Biochemist: A histidine among hydrophobic side chains marks the site on our target, the sulfur carrier protein TusA.

The target sequence is MRGNLAAESGKFAGDDLRQLPENSPMKSEHTLDARGLLCPEPVMMLHAAVRKVAPGEVLQMLATDPSTQRDVPKFCQFLGYELVDHREEESEFVYWIRKAEA

The starting minibinder is QSLFDLASPRLQRRIRRLVRKMERALEEVAEEEGVSPELRRELEFFAGIAIQGFVERYVRRALRHGDDNVDERATLREFRRYLREFIRVYRAAQ

This is the structural model for those sequences.
């Protein structure tokens, strides 16, 4: 069995950014909320969402399925997109993905 | 340690059978939809992610609730649905 998923709530709140400078949120033009969904649904939603992202723009993706830690980097590598940053906080994951330039 | 390694030999055999059926379903859907070579390349990538995810959920249910509490037919039906939805999204983008 993979790691323990019984994490507490504790979504990162924007008002605390000044207290966690190494965890400053990346700027993004788009947000995809895939929390509560299980593989393969988050990656399928990501594939659909990047259609609306212009080259060079950043999409922020929220997820709770730990499989996204494996699948999102694979998705980026497959399409040539950049995984600019990612973060895990109490069983919630955030990914910042830059769509490749045309 | 993978979830597969925690499964009994009987469950492992059922998982291998399920994967073979998913692979056949992929070939059948690709043929039925008349997918181009480029779409097939992307479909196979997505299918690999989906197979891993559906198998992990299948095994997790079996380990928590017993082998009789898993439904292979429902899993295959969901897998075919996701393949067709992927194709629909891909074609809408082209």
């Amino acid at each position: 069995m993979r790691g323990n998923l019984a994490a507490e709530s504790g979504k990162f709140a924007g008002d605390d950014l000044r207290q966690l400078p190494e965890n400053s949120p990346m700027k993004s033009e788009h947000t995809l909320d895939a929390r509560g969904l299980l593989c393969p649904e988050p990656v399928m939603m990501l594939h659909a969402a990047v259609r609306k992202v212009a080259p060079g723009e950043v999409l922020q993706m929220l997820a709770t399925d730990p499989s996204t830690q494996r699948d999102v980097p694979k998705f980026c590598q497959f399409l040539g997109y950049e995984l600019v940053d990612h973060r895990e906080e109490e069983s919630e994951f955030v990914y910042w993905i830059r769509k490749a330039e045309a | 340690q993978s979830l597969f390694d925690l499964a009994s030999p009987r469950l492992q055999r059922r998982i291998r059978r399920l994967v073979r059926k998913m692979e056949r379903a992929l070939e059948e859907v690709a043929e039925e939809e008349g997918v181009s070579p480029e779409l097939r390349r992307e479909l196979e990538f997505f299918a690999g992610i989906a197979i891993q995810g559906f198998v992990e959920r299948y095994v997790r249910r079996a380990l928590r609730h017993g082998d009789d509490n898993v439904d292979e037919r429902a899993t295959l039906r969901e897998f075919r649905r996701y393949l067709r939805e992927f194709i629909r999204v891909y074609r809408a983008a082209q």

How do they meet?

Structural biologist: The binder's second and third helices lie against a mostly helical surface. All structures and outcomes here are computed rather than measured, with each effect reflecting how a prediction rates the interface. Each trial alters the template, meaning the best binder so far.

Biochemist: What does Ile49Phe/Ala92Glu do?

Structural biologist: Binder Ile49, in helix 2, rests against target Val43 and Asp71, while Ala92 has no steady contact. The variant ranks lower. Phe49 also reaches target Lys74, but binder Tyr82 loses its hydrogen bond to target Glu41, perhaps because the larger ring disturbs the fit.

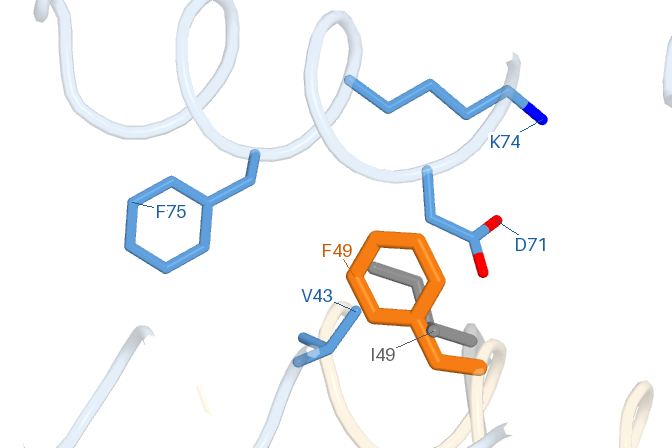
Ile49Phe beside target Val43, Asp71, Lys74 and Phe75, with the old side chain gray, the new one orange and target residues blue. These views use one predicted model apiece and draw its polar contacts as dashes; a bond that most other predictions lack is treated as absent in the text.

Biochemist: And Gly53Asn/Arg57Lys?

Structural biologist: Both original residues graze the target loop around Cys39. Predicted binding is far weaker, and the binder cannot be placed reliably. Position 53 may lack room for a side chain, though neither substitution is isolated.

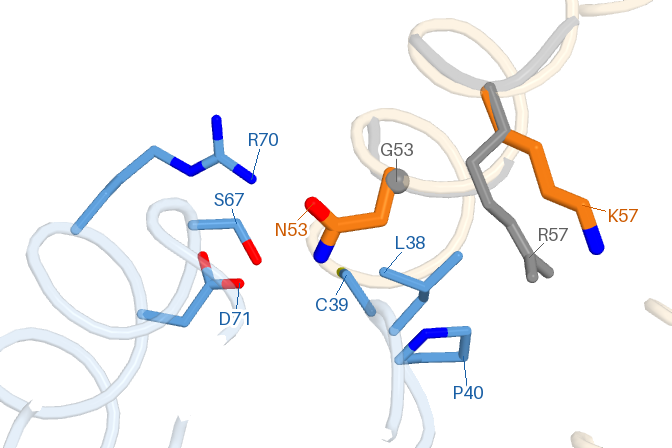
Gly53Asn/Arg57Lys overlaid on the template's pose, near target Leu38, Cys39 and Pro40.

Biochemist: What about Glu42Val/Ile49His?

Structural biologist: Glu42 lies against target Phe78, and Ile49 against target Val43 and Asp71. This pair ranks far lower. The pose is uncertain, so contacts cannot explain why.

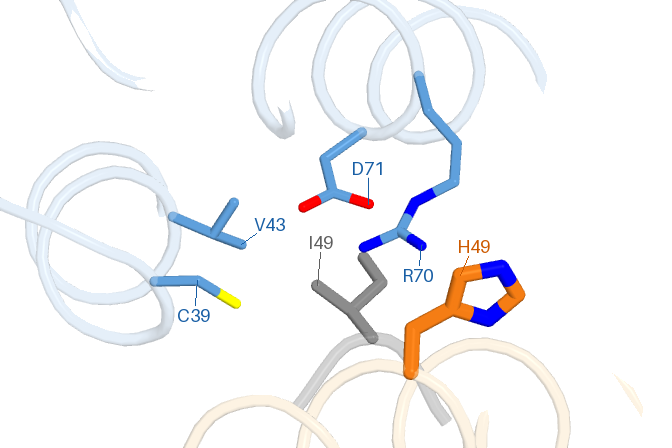
Ile49His with target Cys39, Val43, Arg70 and Asp71.

Biochemist: How does Arg41Glu/Glu42Asp fare?

Structural biologist: Arg41 and Glu42 both lean on target Phe78. The modelled interface deteriorates sharply, leaving no dependable pose. Shorter acidic side chains may cover that ring poorly.

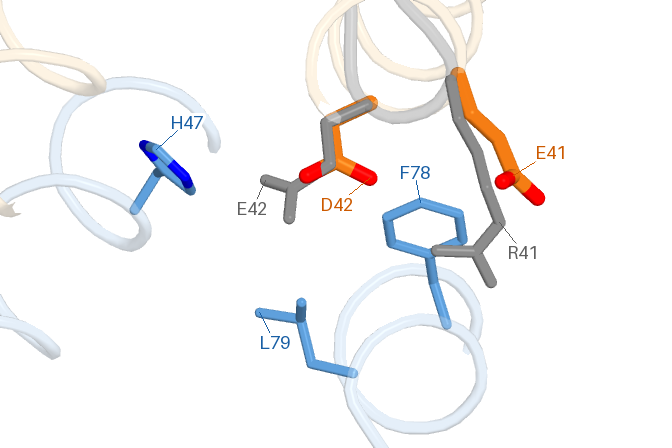
Arg41Glu/Glu42Asp overlaid on the template's pose, near target His47, Phe78 and Leu79.

Biochemist: What happens with Phe45Ile/Glu56Asp?

Structural biologist: In helix 2, Phe45 touches target Lys74, Phe75 and Phe78, and Glu56 forms a salt bridge with target Arg70. The modelled interface improves, and this becomes the template. Asp56 keeps the bridge, while Ile45 settles against target His47, Phe78 and Leu79. Binder Arg41 and Glu42 stop packing against Phe78, and Glu42 now hydrogen-bonds to His47. The branched isoleucine may seat the helix better, but either substitution could contribute.

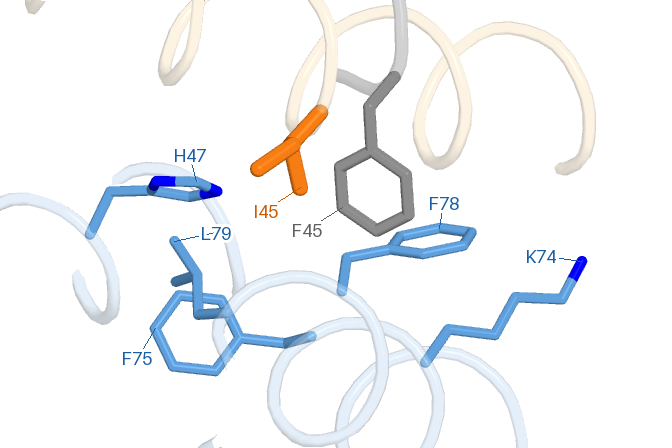
Phe45Ile among target His47, Lys74, Phe75, Phe78 and Leu79.

Biochemist: And Tyr82Glu/Ala93Gln, in helix 3?

Structural biologist: Tyr82 covers target Pro40, Glu41 and Met44 and hydrogen-bonds to Glu41; Ala93 meets target Ala48 and Arg51. Predicted binding is much weaker. Gln93 bonds to the Ala48 backbone, while Glu82 keeps only the Pro40 packing and brings negative charge near Glu41. Lost packing and repulsion may be costly in this particular setting.

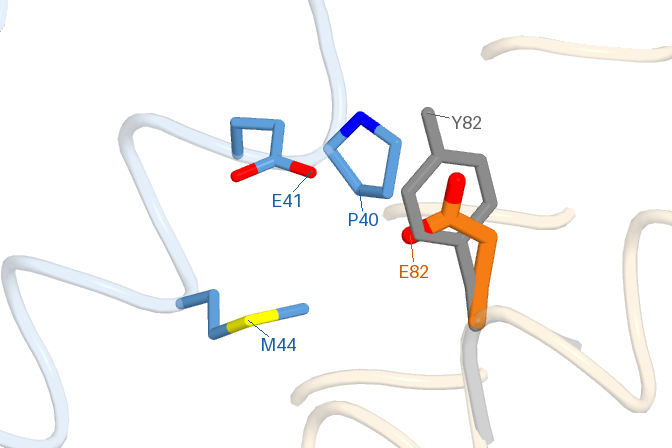
Tyr82Glu with target Pro40, Glu41 and Met44.

Biochemist: What of Glu42Asp/Ala93Gln?

Structural biologist: Glu42 holds target His47, and Ala93 sits against target Ala48 and Arg51. The design ranks far lower. Asp42 only brushes His47, and Gln93 scarcely reaches target Ala48 and Lys52. Aspartate, one carbon shorter, probably cannot span the same hydrogen bond.

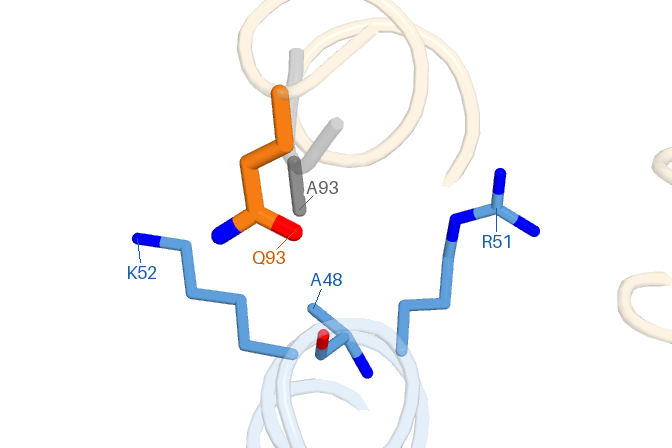
Ala93Gln near target Ala48, Arg51 and Lys52.

Biochemist: And Glu42Asp/Tyr82Glu?

Structural biologist: The original residues hydrogen-bond to target His47 and Glu41, respectively. The modelled interface deteriorates greatly, with no trustworthy placement. Disturbing both helices together may be the cause.

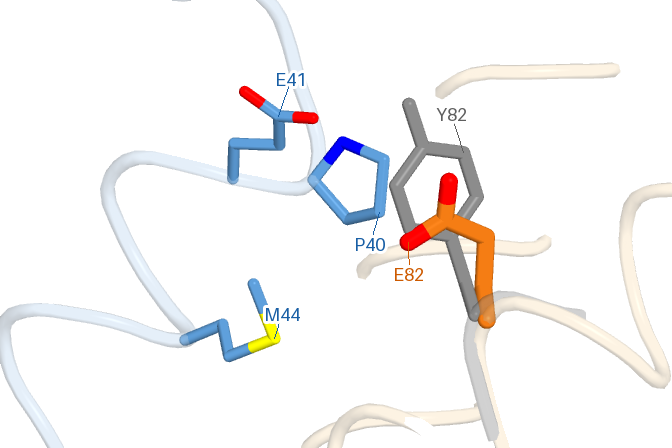
Tyr82Glu beside target Pro40, Glu41 and Met44.

Biochemist: What comes of Val89Ile/Ala93Gln?

Structural biologist: Val89 skims target Ala48, and Ala93 contacts target Ala48 and Arg51. Predicted binding is stronger, so both substitutions enter the template. Ile89 makes only glancing contacts, but Gln93 hydrogen-bonds to both Arg51 and the Ala48 backbone. An amide can donate and accept, which plausibly suits these partners, though the earlier Gln93 variants suggest that any benefit depends on the accompanying substitution.

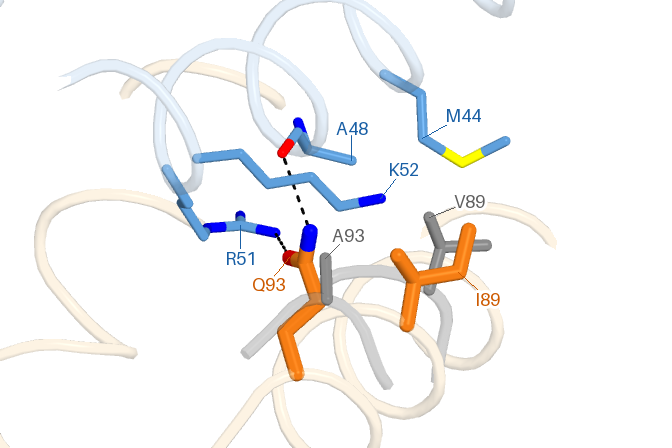
Val89Ile/Ala93Gln with target Met44, Ala48, Arg51 and Lys52.

Biochemist: How about Glu42Asp/Ile45Phe?

Structural biologist: Glu42 now pairs with target Arg51 as well as His47, and Ile45 nestles against target His47, Phe78 and Leu79. The variant ranks much lower. The pose shifts, putting Asp42 on Phe78 and Phe45 on target Lys74 and Phe78, while binder Phe46 leaves target Pro40 and Met44. Losing the glutamate's polar links may help the helix slide.

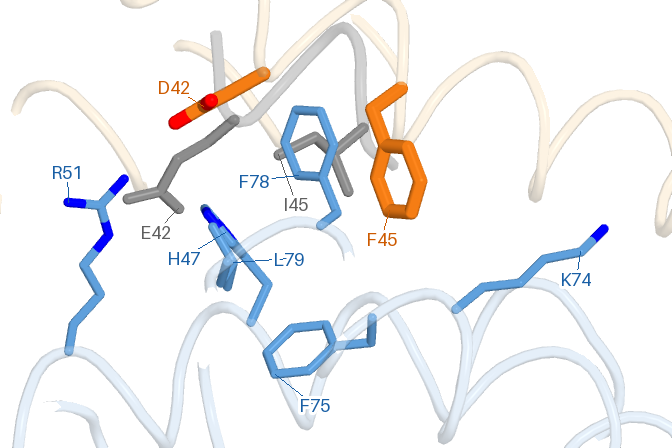
Glu42Asp/Ile45Phe with target His47, Arg51, Lys74 and Phe78.

Biochemist: And Ile45Tyr/Gln52Tyr?

Structural biologist: Ile45 has those same partners, and Gln52 lies along target Arg70. Predicted binding is far weaker. The binder sits differently, with Tyr45 on target Lys74 and Tyr52 lacking a steady partner. The two bulky rings may not fit the previous arrangement.

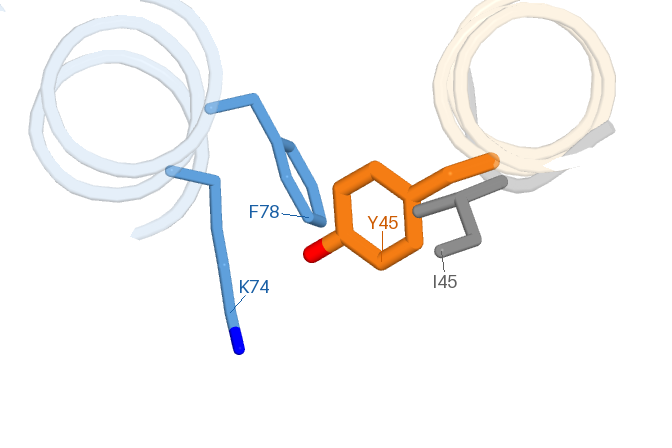
Ile45Tyr with target Lys74 and Phe78.

Biochemist: What does Ile45Val/Phe46Tyr change?

Structural biologist: Ile45 spans target His47, Phe78 and Leu79, and Phe46 covers target Pro40, Met44 and His47. The modelled interface deteriorates severely. Val45 retains only Phe78, Tyr46 lies on target Val43 and Met44, and binder Gln93 loses its hydrogen bonds. Trimming one side chain while adding a hydroxyl to its neighbor probably spoils the hydrophobic fit.

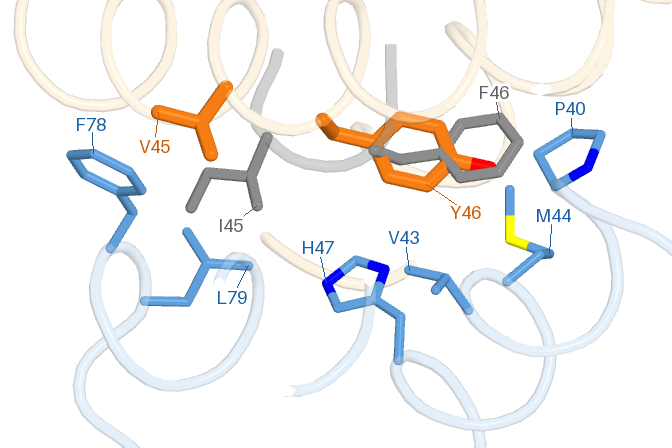
Ile45Val/Phe46Tyr among target Pro40, Val43, Met44, His47, Phe78 and Leu79.

Biochemist: And Glu42Asp/Tyr90Gln?

Structural biologist: Glu42 links target His47 and Arg51, and Tyr90 rests on that arginine. This pair ranks far lower. Asp42 moves to target Leu79, which binder Ile45 no longer touches, and Gln90 hydrogen-bonds to His47. That new bond apparently cannot replace the lost links to Arg51.

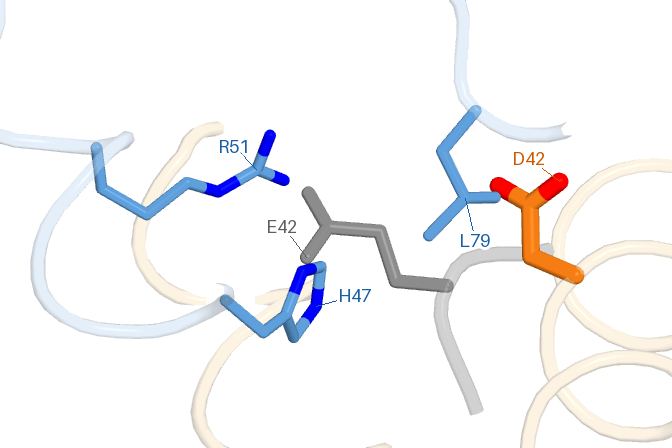
Glu42Asp near target His47, Arg51 and Leu79.

Biochemist: What happens with Glu42Arg/Ile45Phe?

Structural biologist: Glu42 engages target His47 and Arg51, and Ile45 target His47, Phe78 and Leu79. Much weaker binding is predicted. Arg42 lies on Phe78, Phe45 returns to target Lys74, Phe75 and Phe78, and binder Phe46 again leaves target Pro40 and Met44. A positive side chain cannot form the bridge to Arg51, which likely contributes.

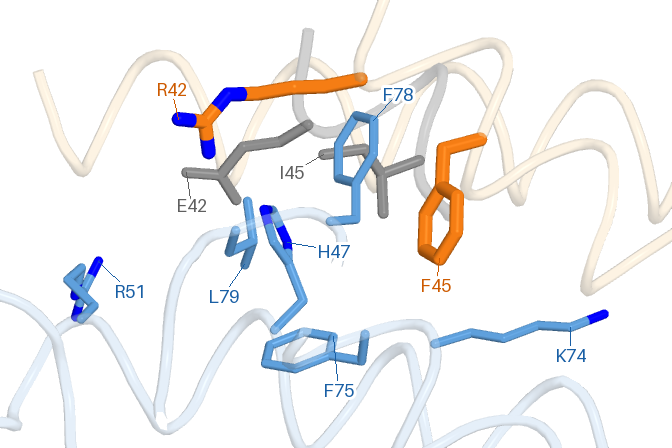
Glu42Arg/Ile45Phe with target His47, Arg51, Lys74, Phe75 and Phe78.

Biochemist: And Ile45Phe/Tyr82Glu?

Structural biologist: Ile45 starts in that same spot, and Tyr82 on target Pro40, Glu41 and Met44. The ranking is about the same, and the template stays. Phe45 meets target Lys74, Phe75 and Phe78, while Glu82 touches Pro40 and Glu41 despite the like charge. Binder Glu42 loses its salt bridge, and binder Tyr90 gains target His47. The contacts do not explain why this pair is tolerated.

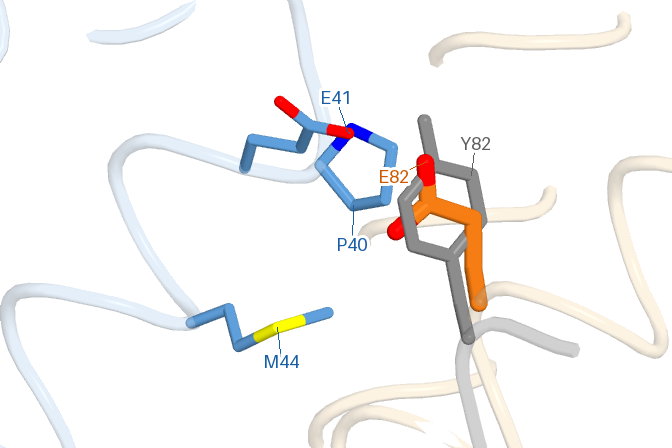
Tyr82Glu alongside target Pro40, Glu41 and Met44.

Biochemist: What about Asp56Ala/Glu85Phe?

Structural biologist: Asp56 bridges to target Arg70, and Glu85 touches target Met44. Predicted binding is essentially unchanged, so neither substitution is kept. Ala56 loses the bridge and Phe85 stays on Met44. New packing elsewhere, including binder Phe54 on target Pro40, may compensate.

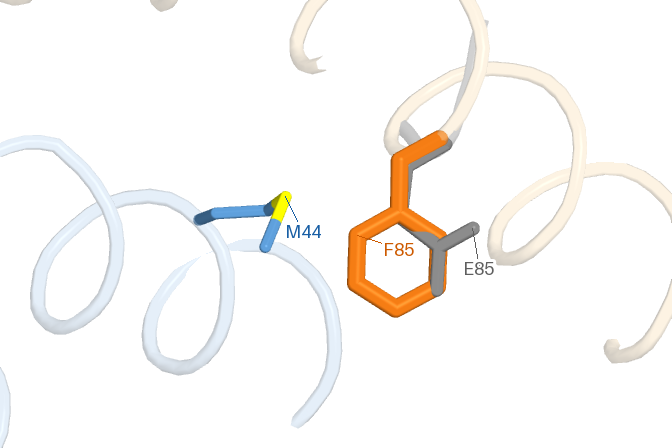
Glu85Phe beside target Met44.

Biochemist: Which design stands best overall?

Structural biologist: The one carrying Phe45Ile/Glu56Asp/Val89Ile/Ala93Gln, which ranks far higher than the start and has a confidently predicted interface.

Its sequence is QSLFDLASPRLQRRIRRLVRKMERALEEVAEEEGVSPELRRELEIFAGIAIQGFVDRYVRRALRHGDDNVDERATLREFRRYLREFIRIYRAQQ

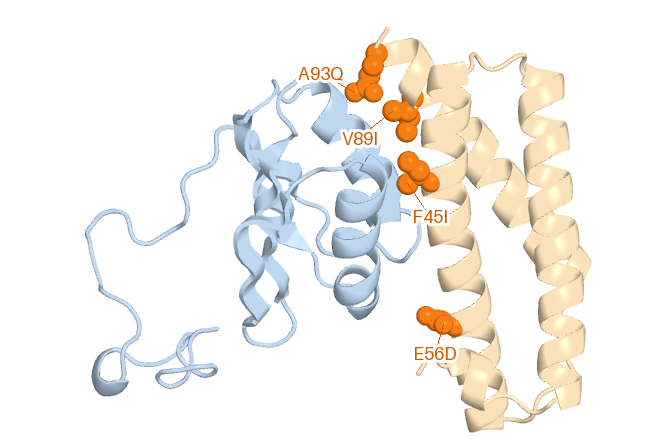
The whole final complex, with the target pale blue, the binder pale orange and side chains that differ from the start as orange spheres.

Biochemist: So what does this target want from a binder?

Structural biologist: The predictions favor a hydrophobic center on helix 2: Ile45 against target His47, Phe78 and Leu79, Phe46 over target Pro40, Met44 and His47, and Ile49 on target Val43, Asp71 and Phe75. Around it they favor polar side chains with enough reach: Glu42 for target His47 and Arg51, and Gln93, accompanied by Ile89, for target Arg51 and the Ala48 backbone. Binder Tyr82 and Asp56 add links to target Glu41 and Arg70, though each is replaceable in one pairing.

They argue against shortening Glu42 or changing its charge, since every variant that replaces it ranks far lower. Rings at binder position 49 also look unfavorable, as does changing Gly53 and Arg57 together, and a ring at 45 is risky, although phenylalanine is tolerated in one combination. Because the substitutions all come in pairs, each single-position preference remains an inference.